Tuning a minibinder against a sigma factor domain

The starting design is a minibinder of 65 residues that lays three helices against an RNA polymerase sigma factor 70 region 4 type 2 domain-containing protein from Alphaproteobacteria. Every structure and binding effect described here is computed, not measured.

Target sequence: MGVALDPEEIDRNTAIDGAAAAEAVLTLRSVEEAMKTLSEDHRTILHLVCVEELSYAEAAEVLDVPKGTVMSRLARARLALAERLGIE

Starting binder sequence: SEEKQMSLFKILFIIMGDPKLDKMAEKYEENGGGLSEDEFDELEERREEIFEEAKKEFKEFLAQQ

This is the structural model for those sequences.
């Protein structure tokens, strides 16, 4: 039994109604699992921009691509992740 | 860990916080890279606002634990 990130643990104190169930879909565990399903390019751009908080210009330098490529790649990575999480 | 949870919060906020960034990225690809420096500055400013919001919310989340 996992101590953290166990999906059954999300049910803790589950007297909460259906609105809470919708928020449970967006749990940190769900984001982590969805990240694993992305292409390496998408995962990499999310890490550079969101985790390391590089600017678009800084990320472009690291990746040796134009800033616009960073922005478009990030946008596609976000859409792919949102799709896996069931968000429109 | 706290760092991992913070990173996931930022990712979640960027996804949920401003889908209009996706529209601007589509315009960039459509125009062949035609975004102005002002448009890039606006995107950077918006991204920073989203991350500051995510960090604030995460700190409040930790304080409630």
């Amino acid at each position: 039994m996992g101590v953290a990130l166990d999906p059954e643990e999300i049910d803790r104190n589950t007297a909460i109604d259906g609105a809470a169930a919708a928020e449970a879909v967006l749990t940190l565990r769900s984001v982590e699992e969805a990240m694993k399903t992305l292409s390496e390019d998408h995962r990499t751009i999310l890490h550079l921009v969101c985790v390391e908080e590089l600017s678009y210009a800084e990320a472009a330098e690291v990746l040796d691509v134009p800033k616009g490529t960073v922005m478009s790649r990030l946008a596609r990575a976000r859409l792919a992740l949102a799709e896996r999480l069931g968000i429109e | 860990s706290e760092e991992k949870q913070m990173s996931l919060f930022k990712i979640l906020f960027i996804i949920m916080g401003d889908p209009k960034l996706d529209k601007m990225a589509e315009k960039y690809e459509e125009n062949g890279g035609g975004l102005s420096e002002d448009e890039f500055d606006e995107l950077e400013e918006r991204r920073e606002e989203i991350f500051e919001e995510a960090k604030k919310e995460f700190k409040e989340f930790l304080a409630q634990q």

The binder's first helix lies along the target's L28, V31, M35 and C50. Its second helix meets the target's M71 and R78, while its third runs past K67, Y56 and E53.

What happens when the binder takes A25K and E44Q together? A25, in the second helix, touches the target's M71. E44, in the third, rests against the target's S55 and Y56 and hydrogen-bonds to the Y56 backbone. Predicted binding is reduced, and the starting design remains the running best. No reliable pose emerges. Crowding by lysine or loss of the acid could be responsible.

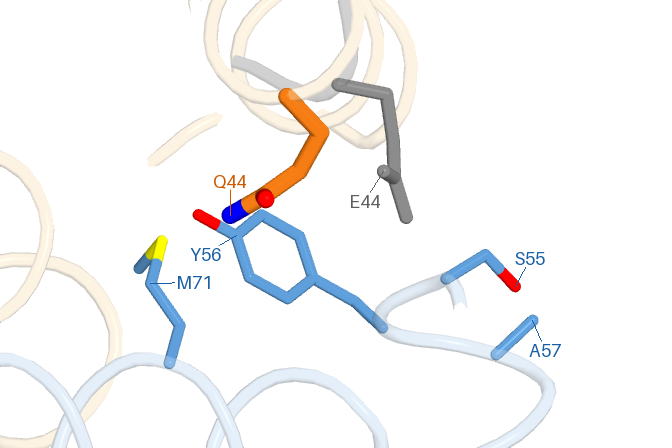
E44Q is laid onto the earlier design's pose near the target's S55 and Y56, with the old side chain gray, the new one orange and target residues blue. Throughout, dashed lines are the polar contacts of just the one model drawn; the description keeps to bonds found in a majority of the models.

How does I11S fare, given that this first-helix isoleucine nestles among the target's V31, M35 and C50? It comes out far behind in the prediction and is dropped. The binder cannot be placed with confidence, probably because a small polar serine leaves that hydrophobic patch unfilled.

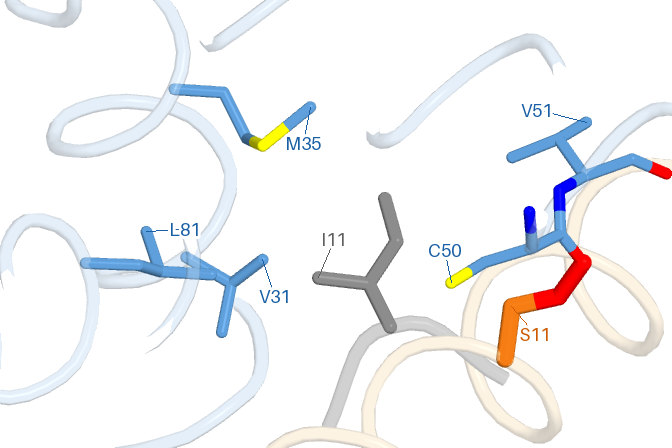
I11S is shown with the target's V31, M35 and C50.

What does L12F do next door, where leucine touches the target's V31? Predicted binding is essentially unchanged, so leucine stays. The ring keeps V31 and reaches the target's T27, while the binder's D18 loses a backbone hydrogen bond to the target's R78. There seems to be room for bulk here, but little reward.

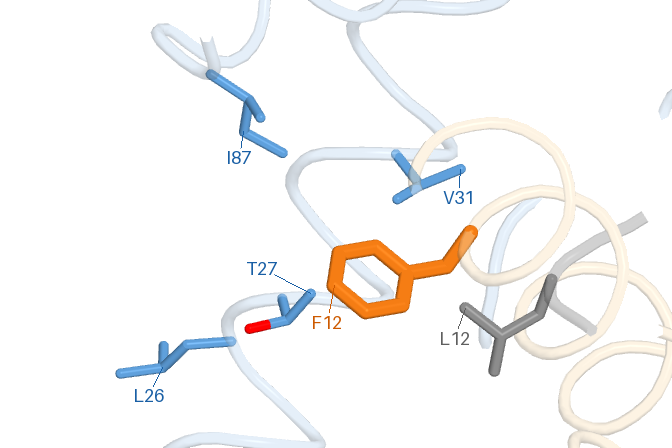
L12F appears beside the target's T27 and V31.

What follows from pairing D18T with L21K? Both original residues engage the target's R78, D18 through a backbone hydrogen bond from a loop and L21 by packing from the second helix. The pair reduces predicted binding and is set aside. No dependable pose is found, but removing an acid and adding a positive charge near an arginine is plausibly unfavorable.

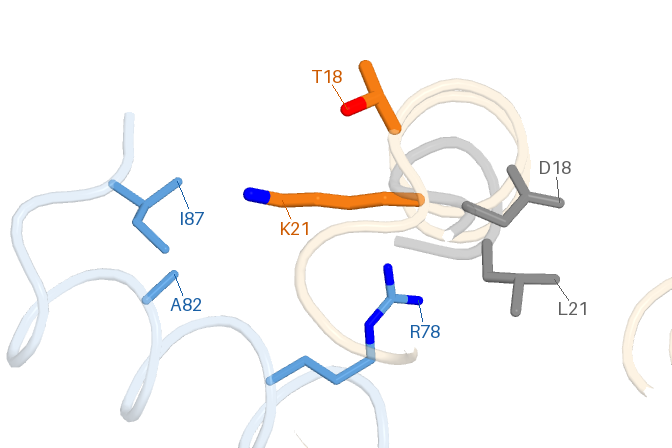
D18T and L21K are shown with the target's R78 and A82.

How do A25W and E44L perform in place of the alanine on the target's M71 and the glutamate at its S55 and Y56? The variant falls behind in the prediction and is not kept. Its placement is uncertain. Tryptophan may be too large, or leucine may be a poor substitute because its side chain cannot accept a hydrogen bond.

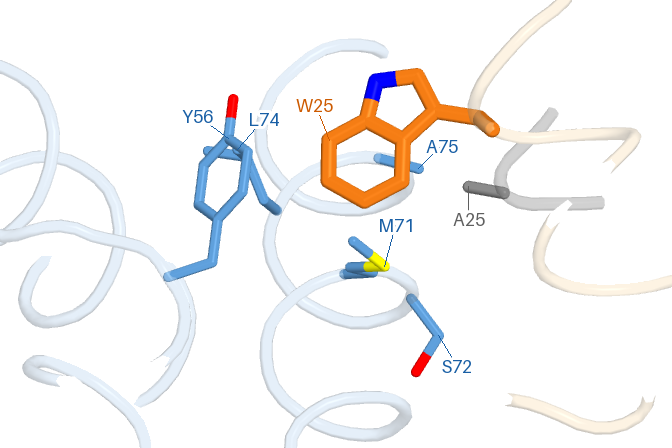
A25W is drawn near the target's M71, S72 and A75.

What about F40Y with E44K? F40, in the third helix, lies against the target's K67 and M71, and E44 bonds to the backbone of its Y56. Predicted binding is sharply reduced, and both mutations are discarded. Without a trustworthy pose, the added hydroxyl and the reversed charge both remain suspects.

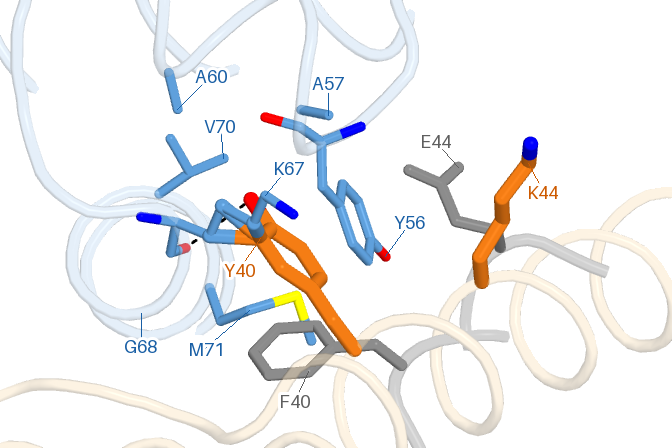
F40Y and E44K appear with the target's Y56, K67 and M71.

Does F9Y matter, at a first-helix ring that leans on the target's L28? The prediction is about level, and phenylalanine stays. Tyrosine still touches L28, suggesting that the hydroxyl is tolerated. Elsewhere the binder's F61 gains the target's A21, while its M16 leaves the target's I87.

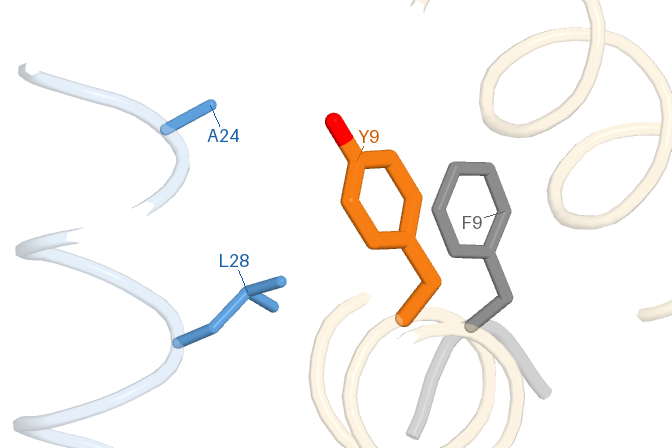
F9Y is shown beside the target's A24 and L28.

What comes of E44D and F51L, both in the third helix? E44 holds the target's S55 and Y56, and F51 covers its V49, C50 and E53. Predicted binding is improved, making this the running best. D44 keeps the packing and the backbone hydrogen bond, L51 retains only E53, and the binder's R47 now reaches V49. The shorter acid may make its bond with less flexibility to lose, or leucine may make room for R47, but the round cannot separate the two.

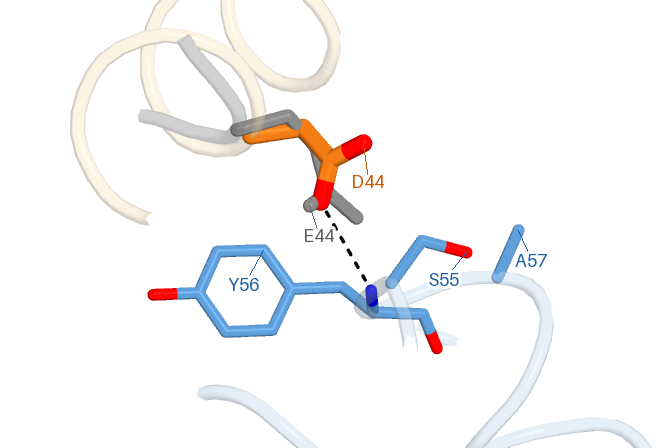
E44D is drawn with the target's S55, Y56 and A57.

How does that design respond to D44E and R47A? D44 bonds to the target's Y56 backbone, and R47, a turn further along, stretches across its V49, S55 and Y56. The result is far behind in the prediction and is dropped. E44 still packs but lacks the hydrogen bond, and A47 only grazes Y56. Since glutamate served in the starting design, losing the long side chain at 47 probably contributes, though neither mutation is tested alone.

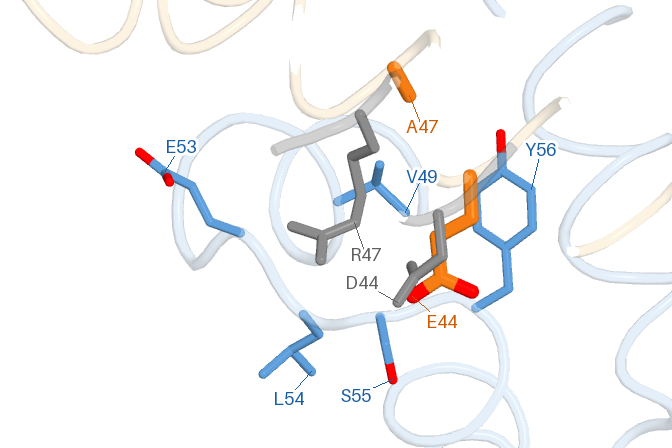
D44E and R47A are shown with the target's V49, S55 and Y56.

What if the mutations are P19D and R47K? P19 begins the second helix with no lasting target contact, while R47 spans the target's V49, S55 and Y56. This pair comes out ahead in the prediction, and both are carried forward. K47 keeps V49 and hydrogen-bonds to the target's L54 backbone, while D19 has no steady partner. Lysine may suit this spot by combining a greasy stem with a hydrogen-bond donor, although replacing proline could also help.

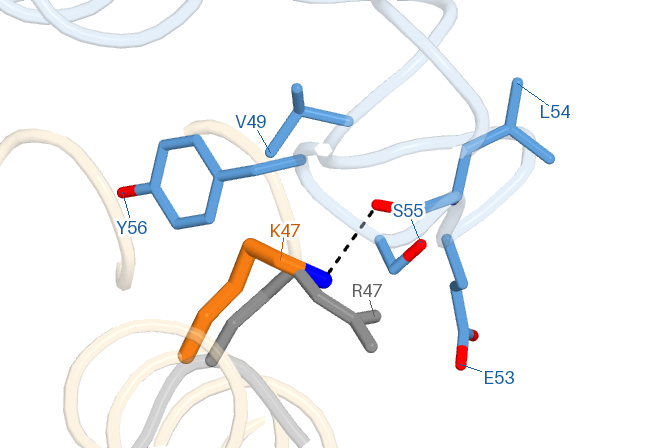
R47K appears among the target's V49, L54 and Y56.

What is the effect of K10E with G17Y in the first helix? K10 touches the target's C50, bonds to its V51 backbone and forms a salt bridge with E53, while G17 just brushes the target's R78. Predicted binding drops steeply, so the running best stands. No convincing pose remains. Glutamate would be expected to repel E53, and tyrosine may not fit where glycine did.

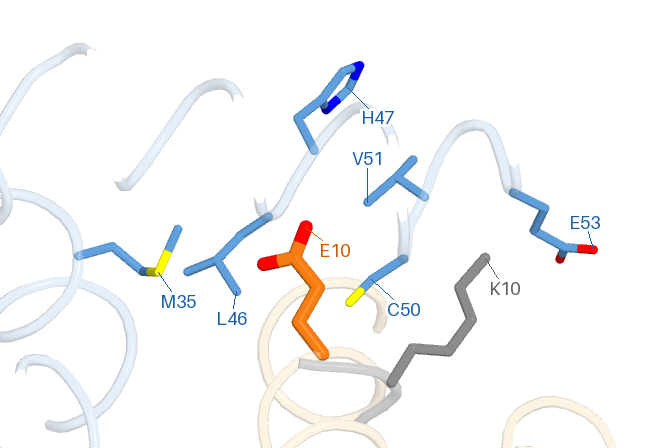
K10E is shown near the target's C50, V51 and E53.

How do K10F and I15L compare with the lysine that pairs with the target's E53 and the first-helix isoleucine against its R78 and L81? They land far behind in the prediction and are not kept. The pose is again unresolved. Phenylalanine cannot supply lysine's salt bridge, a likely cost, but leucine's different branching may matter too.

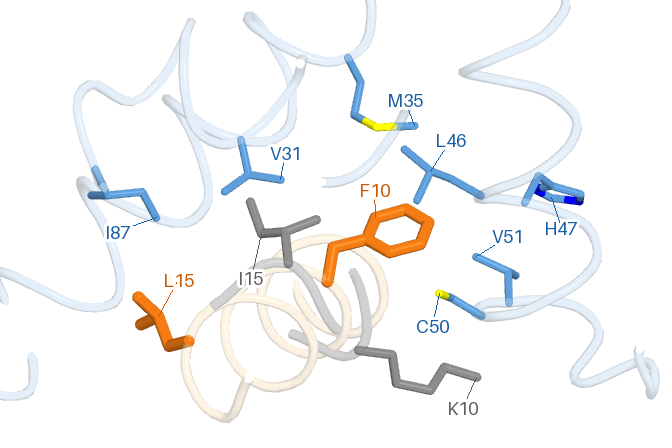
K10F and I15L are drawn with the target's M35, C50, V51 and I87.

What do D44L and Q64A bring about? D44 bonds to the target's Y56 backbone, and Q64, near the binder's end, only skims the target's D17. Predicted binding is greatly reduced, and the pair is rejected. Neither new residue holds a steady contact, the pose shifts, and the binder's Y28 leaves the target's M71. Losing the hydrogen bond seems the likelier cause, in keeping with earlier rounds that remove this acid.

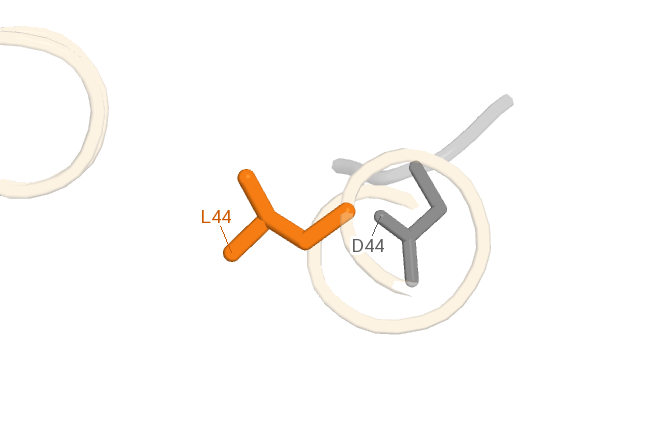
D44L is shown with the old binder laid onto the new pose and no target residue close enough to draw.

What happens with D18F alone, at a loop aspartate that now scarcely reaches the target's R78? Predicted binding improves, and the mutation joins the running best. F18 settles against the target's L74 and R78 and makes a backbone hydrogen bond to R78. The binder's D19 gains a salt bridge to that arginine, and its L21 meets the target's L74 and A75. The ring probably covers nonpolar surface while steadying its neighbors.

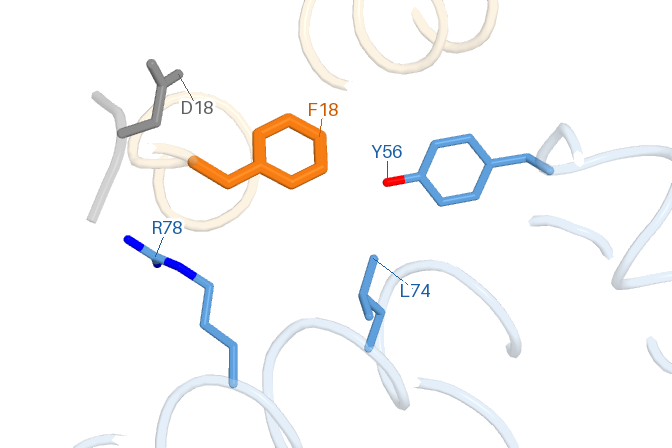
D18F appears with the target's Y56, L74 and R78.

How does Y28W play out, where a second-helix tyrosine rests on the target's M71? Predicted binding stays about the same, and tyrosine is retained. Tryptophan touches the target's G68 and S72 as well as M71, so wider contact does not by itself put a design ahead.

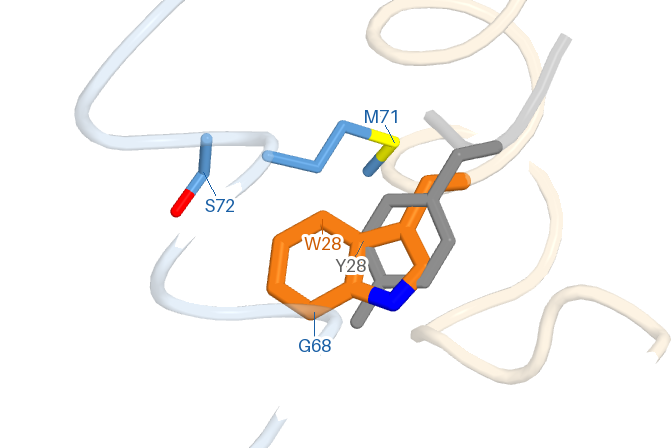
Y28W is shown with the target's G68, M71 and S72.

What results from L43M and F61G in the third helix? L43 sits against the target's Y56 and M71, while F61 has no stable target contact. The variant trails far behind in the prediction and is dropped. M43 keeps the same partners, yet the target's R78 loses its backbone hydrogen bonds with the binder's I14 and F18 and its salt bridge with D19. Contacts at the mutated sites do not explain this, though glycine might destabilize the helix.

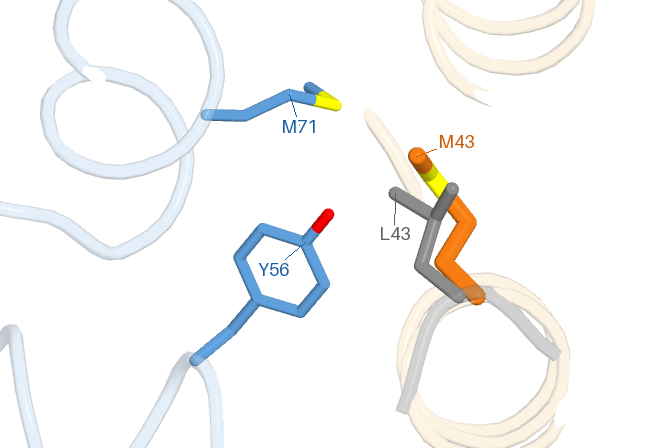
L43M is drawn beside the target's Y56 and M71.

The best design overall carries D18F, P19D, E44D, R47K and F51L. It comes out far ahead of the start in the prediction, with a confidently modelled interface.

Final binder sequence: SEEKQMSLFKILFIIMGFDKLDKMAEKYEENGGGLSEDEFDELDERKEEILEEAKKEFKEFLAQQ

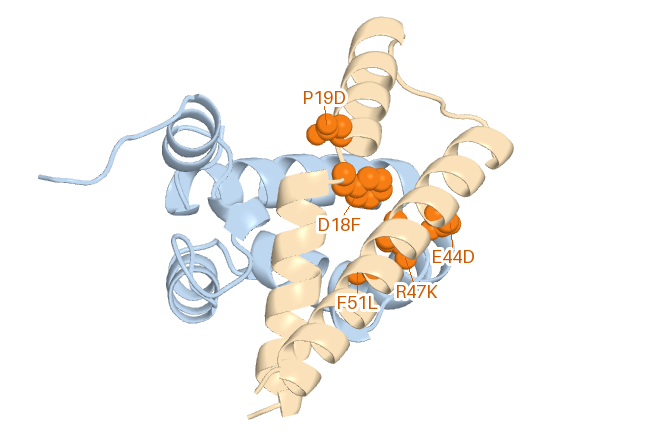
The whole final complex is shown with the target pale blue, the binder pale orange and the side chains that differ from the start as orange spheres.

The predictions favor a hydrophobic first-helix face, with the binder's L8, I11 and L12 covering the target's L28, V31, M35 and V51. Around the target's L74 and R78, they favor an aromatic ring at binder position 18, with acids at 19 and 22 pairing with the arginine. Along the target's V49 to Y56, the preferred combination is lysine at 10, aspartate at 44, lysine at 47 and leucine at 51, although that evidence comes from paired mutations. The binder's Y28, F40 and L43 supply bulky packing around the target's Y56 and M71.

The clearest thing to avoid is a small polar residue at binder position 11. Paired mutations also argue against losing the positive charge at 10, the acid at 44 or the long side chain at 47, and against glycine at 61. Extra bulk at 9, 12 or 28 is tolerated but brings no predicted gain.